# Tuning a nanobody against a Nostoc DUF4440 protein

The starting design was a 118-residue nanobody that lay across helices, strands and loops of its target, a DUF4440 domain-containing protein from Nostoc. All structures and binding outcomes here were computed, not measured.

Target sequence: MEITLIEQLEERLRQAMLKNDVSTLEELIANDLVFTTHTGELIDKQTDLEAHRSPIQKLVLLQAQQQRVQLYGNTAVVTVKMEVAGTLEGKAFAGIYRYTRVWASQPQENWQVVAGHVSEVL

Starting nanobody: QVQLVESGGGLVRPGGSLRLSCAASGSSLKPIGMGWYRQAPGKQRELVARISREGDANYADSVKGRFTISRDNAKNAVYLQMNSLKPEDTAVYYCNASWGTIVSPDYWGQGTQVTVSS

This is the structural model for those sequences.
């Protein structure tokens, strides 16, 4: 049951990123998010939402592979490999990345991403 | 279109100094991180120094105490002051910048040659 819920939340997140759906991102991402980029910088919720509100990034591909969900009480750890392509500030990019995301059940059983990390695969 | 424009490379004698500059042009947002990497012939590209938008700087052990990274957020520019240069610092130096989405792409400059020889 909860694994299926987390898988559905991951799909909502993926679609929201593809579509720059800031309303859905606002719902799914915790206000105290800590996300570590593949270059080692920390970003917060405001920084991530800012990138999606200003349409500087346009994704054409965000394909999930090898997704795994592990449950630990009110916490879920997700790993997923993502094939990504698009433009940032008009310049094309593509890559393969592996994400680790931590979802936590907040009060009222509202699951949100509270932490994450991405590494380059290729 | 965003571009990273490097300058300041050149030929210098051991013990000398150079200052590298890189600006991210064509960007409406400030990069969350900017830095310098280098690649010597026959070697893999390696991190030299990187600095966050908030000014948190990190250095490779081989350059600590000799190189200083800084940035000007208003100009989206990053600088590398290189002092006490050694022949082993000879490499092509590349600017890198990232804009911090969950997708997290980063971009590279074309590189500037630094040559340290007697």
């Amino acid at each position: 049951m909860e694994i299926t819920l987390i898988e559905q939340l991951e799909e909502r997140l993926r679609q929201a990123m593809l579509k720059n759906d800031v309303s859905t991102l606002e719902e799914l991402i915790a206000n105290d998010l800590v996300f570590t980029t593949h270059t080692g910088e920390l970003i917060d919720k405001q920084t991530d939402l800012e990138a999606h509100r200003s349409p500087i990034q346009k994704l054409v591909l965000l394909q999930a592979q090898q997704q795994r969900v592990q449950l630990y009480g009110n916490t879920a750890v997700v790993t997923v490999k993502m094939e990504v392509a698009g433009t940032l500030e008009g310049k094309a990019f593509a890559g393969i990345y592996r994400y680790t995301r931590v979802w936590a059940s907040q009060p009222q059983e509202n699951w949100q991403v509270v932490a994450g990390h991405v590494s380059e695969v290729l | 279109q965003v571009q990273l424009v490097e300058s300041g490379g050149g030929l210098v004698r051991p013990g000398g100094s150079l200052r590298l500059s890189c600006a991210a042009s064509g960007s409406s947002l400030k990069p969350i991180g900017m830095g310098w990497y280098r690649q010597a012939p026959g070697k893999q590209r390696e991190l030299v120094a990187r600095i966050s938008r908030e000014g948190d700087a990190n250095y490779a052990d081989s350059v600590k105490g000799r190189f200083t990274i800084s940035r000007d957020n208003a100009k989206n520019a990053v600088y590398l002051q290189m002092n006490s240069l050694k022949p082993e610092d000879t490499a092509v130096y590349y600017c890198n910048a990232s804009w911090g989405t969950i997708v997290s792409p980063d971009y590279w400059g074309q590189g500037t040659q630094v040559t340290v020889s007697s």

Residues are numbered sequentially along each chain, not by an antibody scheme. The binder's CDR3 supplied much of the interface: Ile102 rested against target Met17, Phe35, Asp48 and Tyr99, while Val103 met a hydrophobic patch of target Leu59, Val84 and Phe93. The binder's N-terminus, CDR1 and Tyr107 held the target's Leu88 to Lys91 turn. In CDR2, Arg50 formed a salt bridge with target Glu41.

## Asp106 to Glu

Predicted binding by the Asp106 to Glu variant resembled that of the starting design. This CDR3 residue kept its hydrogen bond to target His38 and lost contact with Thr39. Lengthening it still left a negative charge near target Glu120, so any repulsion probably remained. The starting design stayed the running best.

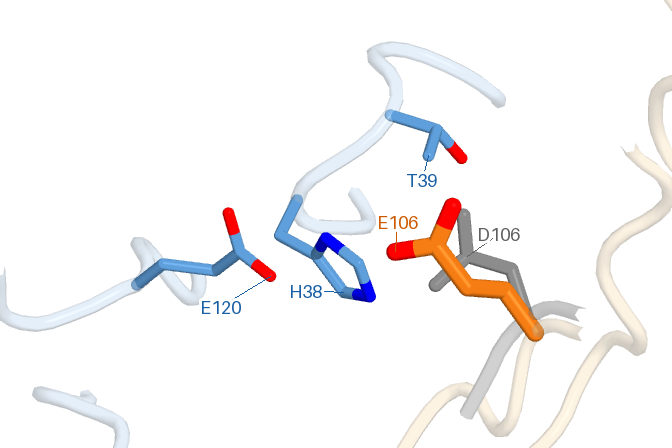
Asp106 to Glu, with the old side chain in gray, the new one in orange, and target His38, Thr39 and Glu120 in blue. These views use one predicted model apiece and draw its polar contacts as dashes; the text goes by what most predictions agree on, which may be fewer bonds.

## Thr101 to Ser

With Thr101 changed to Ser, the new design was predicted to outperform the running best. Serine kept this CDR3 position's hydrogen bond to target Gln57 but gave up packing against Ala51. The hydroxyl seems to have been the useful part, and dropping the methyl group may have let the loop settle more easily. Ser101 was carried forward.

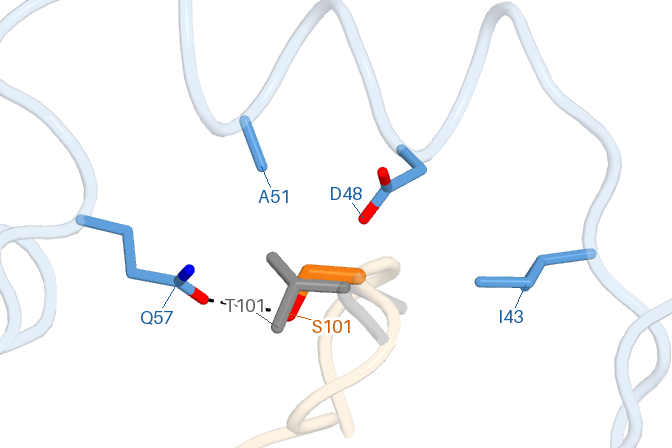
Thr101 to Ser beside target Ile43, Asp48, Ala51 and Gln57.

## Ser27 to His

The binder carrying Ser27 to His fell far short of the running best in modelled binding. The CDR1 serine had hydrogen-bonded to target Glu89, whereas histidine only grazed Glu89 and Ile56. Binder Val103 also lost its packing against target Val84 and Phe93, suggesting that the bulkier ring disturbed more than its own neighbourhood. Ser27 stayed.

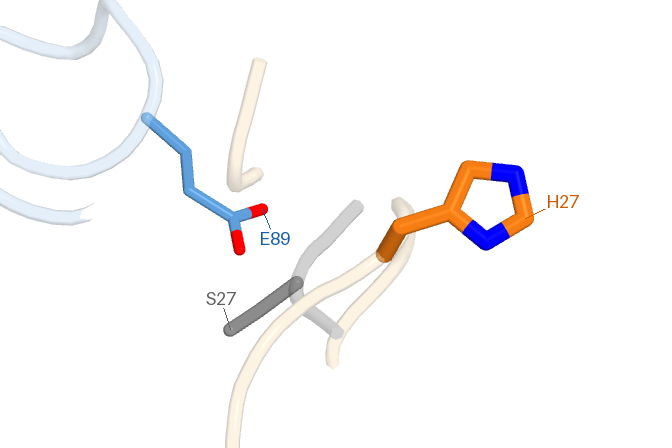
Ser27 to His beside target Glu89.

## Ser52 to Asp, Ser98 to Thr and Ile102 to Thr

Following Ser52 to Asp, Ser98 to Thr and Ile102 to Thr, the nanobody was predicted to bind more strongly. In CDR2, Asp52 only brushed target Glu41, as serine had. In CDR3, Thr98 kept a hydrogen bond to target Thr39 but lost the one to Glu41.

The smaller, more polar Thr102 retained contact with target Phe35 and backbone hydrogen bonds to Asp48 and Tyr99, while shedding its other packing. These contacts did not clearly explain the gain, and no single change could be credited. All three entered the running best.

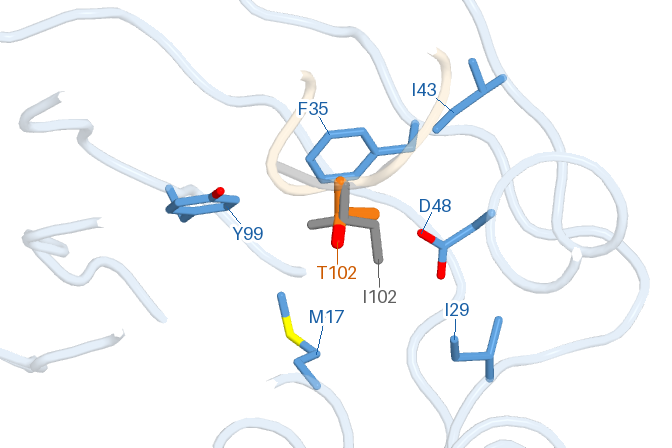
Ile102 to Thr among target Met17, Phe35, Asp48 and Tyr99.

## Ser27 to Thr, Gly100 to Asn and Val103 to Arg

Setting Ser27 to Thr, Gly100 to Asn and Val103 to Arg against the running best gave the latter a large predicted advantage. Arg103 left the target's Leu59, Val84 and Phe93 patch for Tyr97, and the whole binder shifted. Asn100 gained a hydrogen bond to target Gln57, while Thr27 scarcely reached Glu89. Placing a charge at a hydrophobic anchor was a plausible cause, though it was not tested alone.

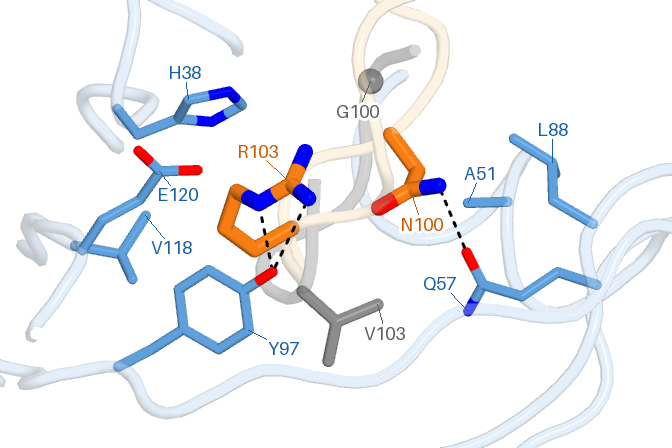
Val103 to Arg and Gly100 to Asn, with target Ala51, Gln57, Tyr97 and Glu120.

## Leu29 to Met

Computed binding by the Leu29 to Met variant trailed that of the running best. Both CDR1 side chains lay against target Glu50, Ala51 and Ile56, so local contacts offered no explanation. Elsewhere, binder Val2 lost its backbone hydrogen bond and packing with target Lys91, hinting that leucine's shape helped to seat the nearby N-terminus.

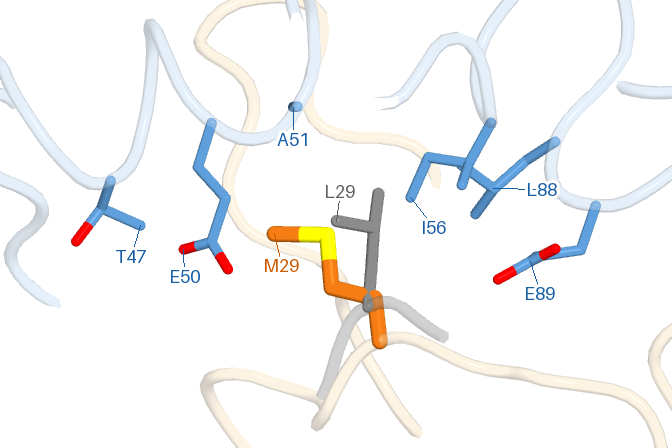
Leu29 to Met near target Glu50, Ala51 and Ile56.

## Arg53 to Ser and Trp99 to Tyr

With Arg53 changed to Ser and Trp99 to Tyr, the running best was expected to remain much the better binder. Arg53 in CDR2 had only skimmed target Thr47, and serine made no lasting contact. Tyr99 in CDR3 leaned on target Leu88, as tryptophan had. The cost may have arisen indirectly, since the binder's N-terminus lost packing against target Lys91 and its Ser28 lost a backbone hydrogen bond to target Glu89.

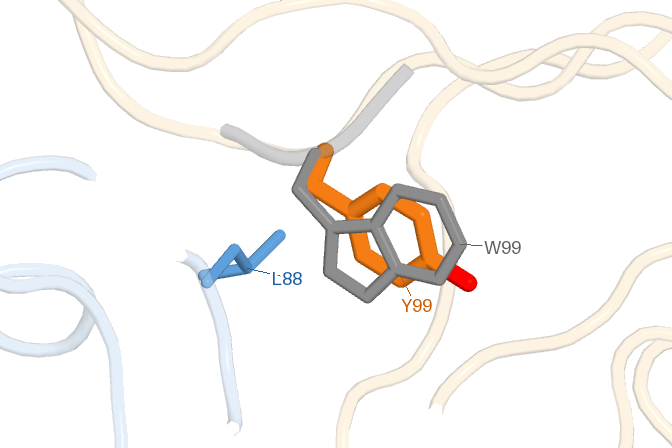
Trp99 to Tyr beside target Leu88.

## Thr102 to Ile, Ser104 to Asp and Pro105 to Asn

The design carrying Thr102 to Ile, Ser104 to Asp and Pro105 to Asn greatly underperformed the running best in predicted binding. Ile102 reached target Met17 and His52 but lacked the Phe35 contact and the backbone bond to Asp48. Asp104 hydrogen-bonded to target His38, and Asn105 still touched Phe93. Removing proline may have loosened CDR3, although the three effects could not be separated.

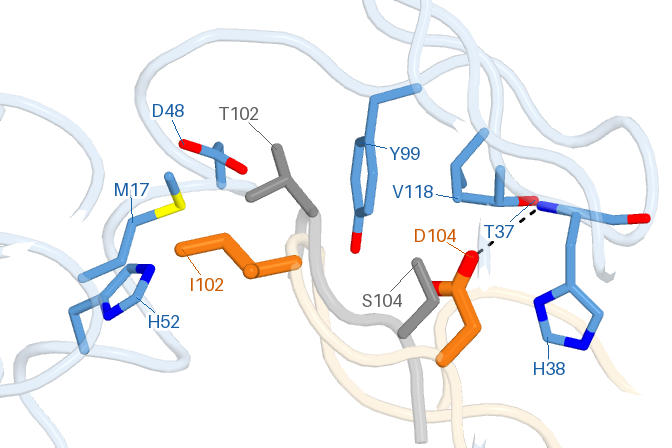
Thr102 to Ile and Ser104 to Asp, with target Met17, His38, Asp48, His52 and Tyr99.

## Ser27 to Lys, Trp99 to Phe and Ser104 to Thr

After Ser27 to Lys, Trp99 to Phe and Ser104 to Thr, modelled binding was weaker. Despite its opposite charge, Lys27 formed no salt bridge with target Glu89 and hardly touched it. Phe99 stayed on target Leu88, while Thr104 traded target Thr37 for Gln57, Leu88 and Phe93. Binder Ser28 lost its backbone bond to target Glu89, so a looser CDR1 may have contributed.

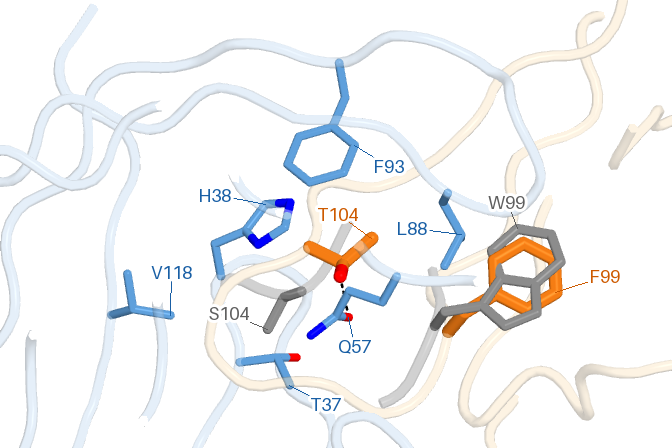
Ser104 to Thr and Trp99 to Phe, with target Thr37, Gln57, Leu88 and Phe93.

## Ser27 to Val, Val103 to Trp and Asp106 to Tyr

Comparing Ser27 to Val, Val103 to Trp and Asp106 to Tyr with the running best, the prediction favored the running best. Val27 touched target Leu88 as well as Glu89. Trp103 covered the target's hydrophobic patch and extended to Met17 and Gln57, and Tyr106 replaced the like-charge pairing with target Glu120 by a hydrogen bond. These added contacts did not explain the result, a reminder that touching more of a target need not help.

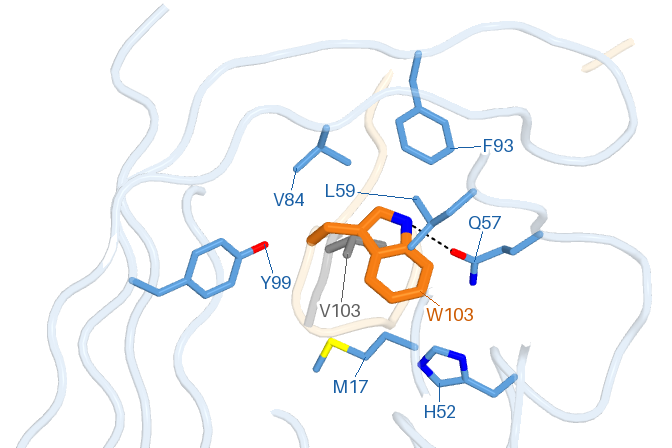
Val103 to Trp among target Met17, Gln57, Leu59, Val84 and Phe93.

## Ile32 to Val, Ala57 to Thr and Trp99 to Tyr

Predicted binding with Ile32 to Val, Ala57 to Thr and Trp99 to Tyr was about level with the running best. Val32 in CDR1 still met target Glu41 and Ile43 but no longer Thr37. Binder Thr57 in CDR2 made no steady contact, and Tyr99 remained on target Leu88. These modest substitutions appeared tolerated together, but none was carried forward from this design.

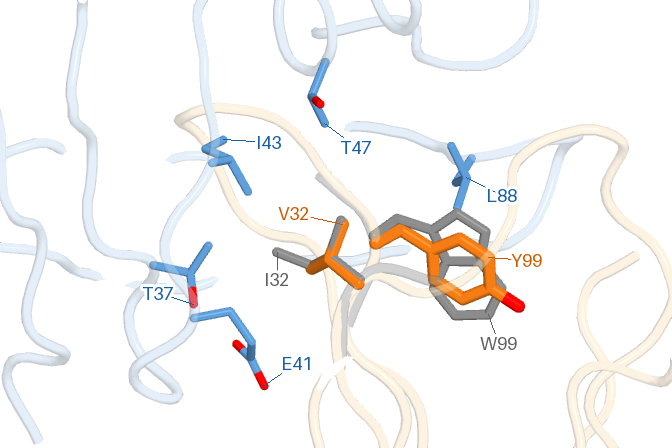
Ile32 to Val and Trp99 to Tyr, with target Thr37, Glu41, Ile43 and Leu88.

## Ser28 to Asn

With Ser28 changed to Asn, the running best was predicted to be the better binder by far. Serine had made a backbone hydrogen bond to target Glu89, while asparagine held no stable contact. Binder Val2 also came away from target Leu88 and Lys91. Even a backbone bond can depend on the side chain, and serine's small size probably let CDR1 approach this turn.

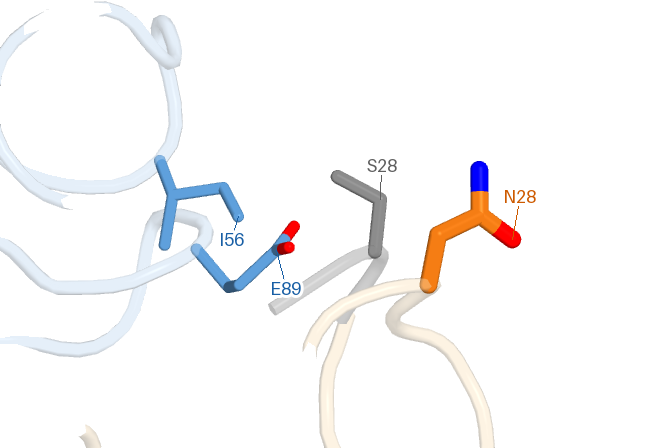
Ser28 to Asn near target Ile56 and Glu89.

## Ser27 to Tyr, Ile32 to Glu and Trp99 to Phe

The binder carrying Ser27 to Tyr, Ile32 to Glu and Trp99 to Phe lagged far behind the running best in computed binding. Tyr27 still touched target Glu89, and Phe99 target Leu88. Glu32 lost target Thr37 and put an acid against Glu41 and the nonpolar Ile43, probably a poor match. The binder's N-terminus also lost contacts with target Leu88 and Lys91.

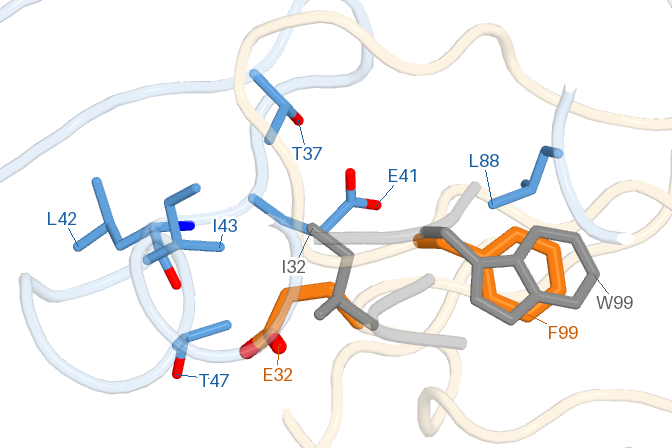
Ile32 to Glu and Trp99 to Phe, with target Thr37, Glu41, Ile43 and Leu88.

## Ser27 to Thr, Gly33 to Ser and Ser104 to Arg

Following Ser27 to Thr, Gly33 to Ser and Ser104 to Arg, the nanobody was expected to bind far more weakly. Previously, these positions had touched target Glu89, Glu41 (faintly) and Thr37, respectively. The variant could not be placed reliably on the target, so its contacts were unknown. Crowding by the long arginine was one possible cause.

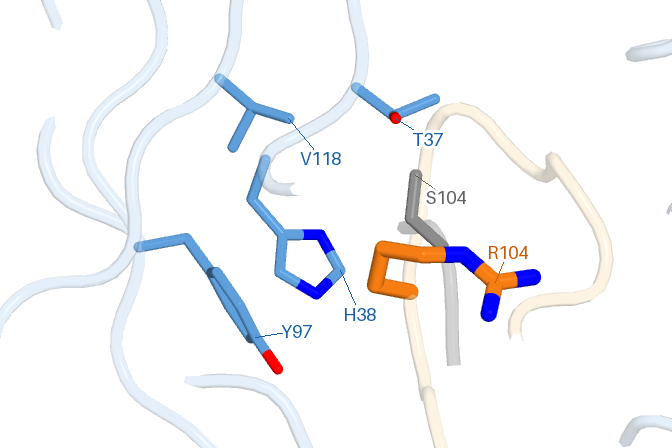
Ser104 to Arg, drawn with target Thr37, His38, Tyr97 and Val118.

## Leu29 to Arg

Between Leu29 to Arg and the running best, the predicted advantage went to the running best. Arginine lay against the same target residues, Glu50, Ala51 and Ile56, without forming a salt bridge to Glu50. Binder Val2 and Ser28 lost their backbone bonds to target Lys91 and Glu89. As with methionine, a longer, more flexible side chain seemed to unsettle neighbouring contacts.

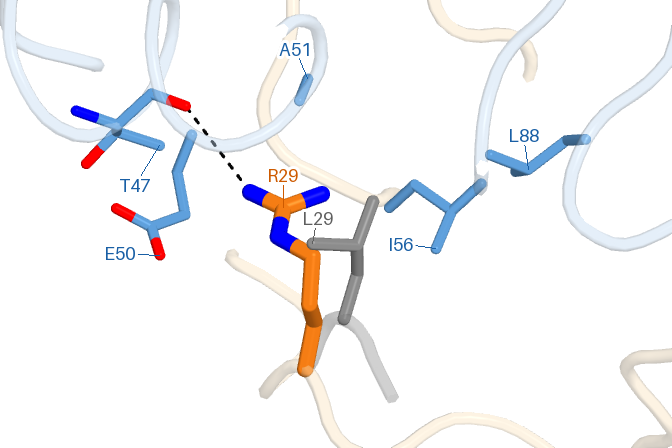
Leu29 to Arg near target Glu50, Ala51 and Ile56.

## Ile32 to Val and Thr102 to Glu

Predicted binding by the Ile32 to Val and Thr102 to Glu variant surpassed that of the running best. Glu102 kept the contact with target Phe35 and the backbone bonds to Asp48 and Tyr99, and added packing against Met17 and a hydrogen bond to His52. These gains may have outweighed the like charge of target Asp48 nearby.

Val32 again kept target Glu41 and Ile43 while losing Thr37. Its earlier appearance in a tie pointed toward Glu102 as the cause, but neither change was tested alone. Both were kept.

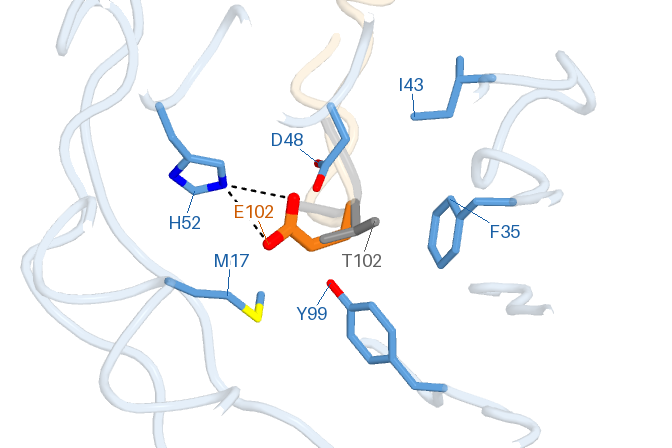
Thr102 to Glu among target Met17, Phe35, Asp48, His52 and Tyr99.

## The resulting nanobody

This last design was the best overall, with a confidently modelled interface and far better predicted binding than the start. It carried Ile32 to Val, Ser52 to Asp, Ser98 to Thr, Thr101 to Ser and Ile102 to Glu.

Final sequence: QVQLVESGGGLVRPGGSLRLSCAASGSSLKPVGMGWYRQAPGKQRELVARIDREGDANYADSVKGRFTISRDNAKNAVYLQMNSLKPEDTAVYYCNATWGSEVSPDYWGQGTQVTVSS

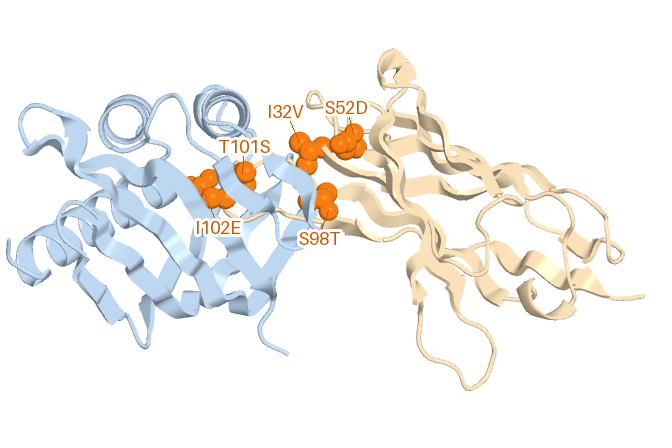
The final complex, with the target in pale blue, the binder in pale orange and side chains that differ from the start as orange spheres.

## What this target wants from a binder

In the binder's CDR3, the predictions favor a small hydroxyl at position 101 facing target Gln57, the only gain traced to a single change. At 102 they favor backbone bonds to target Asp48 and Tyr99, with a side chain such as glutamate that can lie along Met17 and Phe35 and reach His52. The best design also kept an aromatic residue at 99 on target Leu88, valine at 103 on the hydrophobic patch, and Ser104 and Pro105. Designs that replaced any of those last three fared worse, though always with other changes present.

In CDR1, the predictions favor serines at 27 and 28 beside target Glu89, leucine at 29 against Ile56, and a branched hydrophobic residue at 32 against Ile43. Binder Arg50 and Tyr107 contributed contacts in both the starting and final designs but were never varied.

The predictions argue against larger side chains at binder positions 27 and 28, longer ones at 29 and, less certainly, an acid at 32 or a charge at 103 or 104. Many designs with weaker predicted binding loosened the hold of binder Val2 or Ser28 on the target's Leu88 to Lys91 turn, so those contacts are worth checking after any change.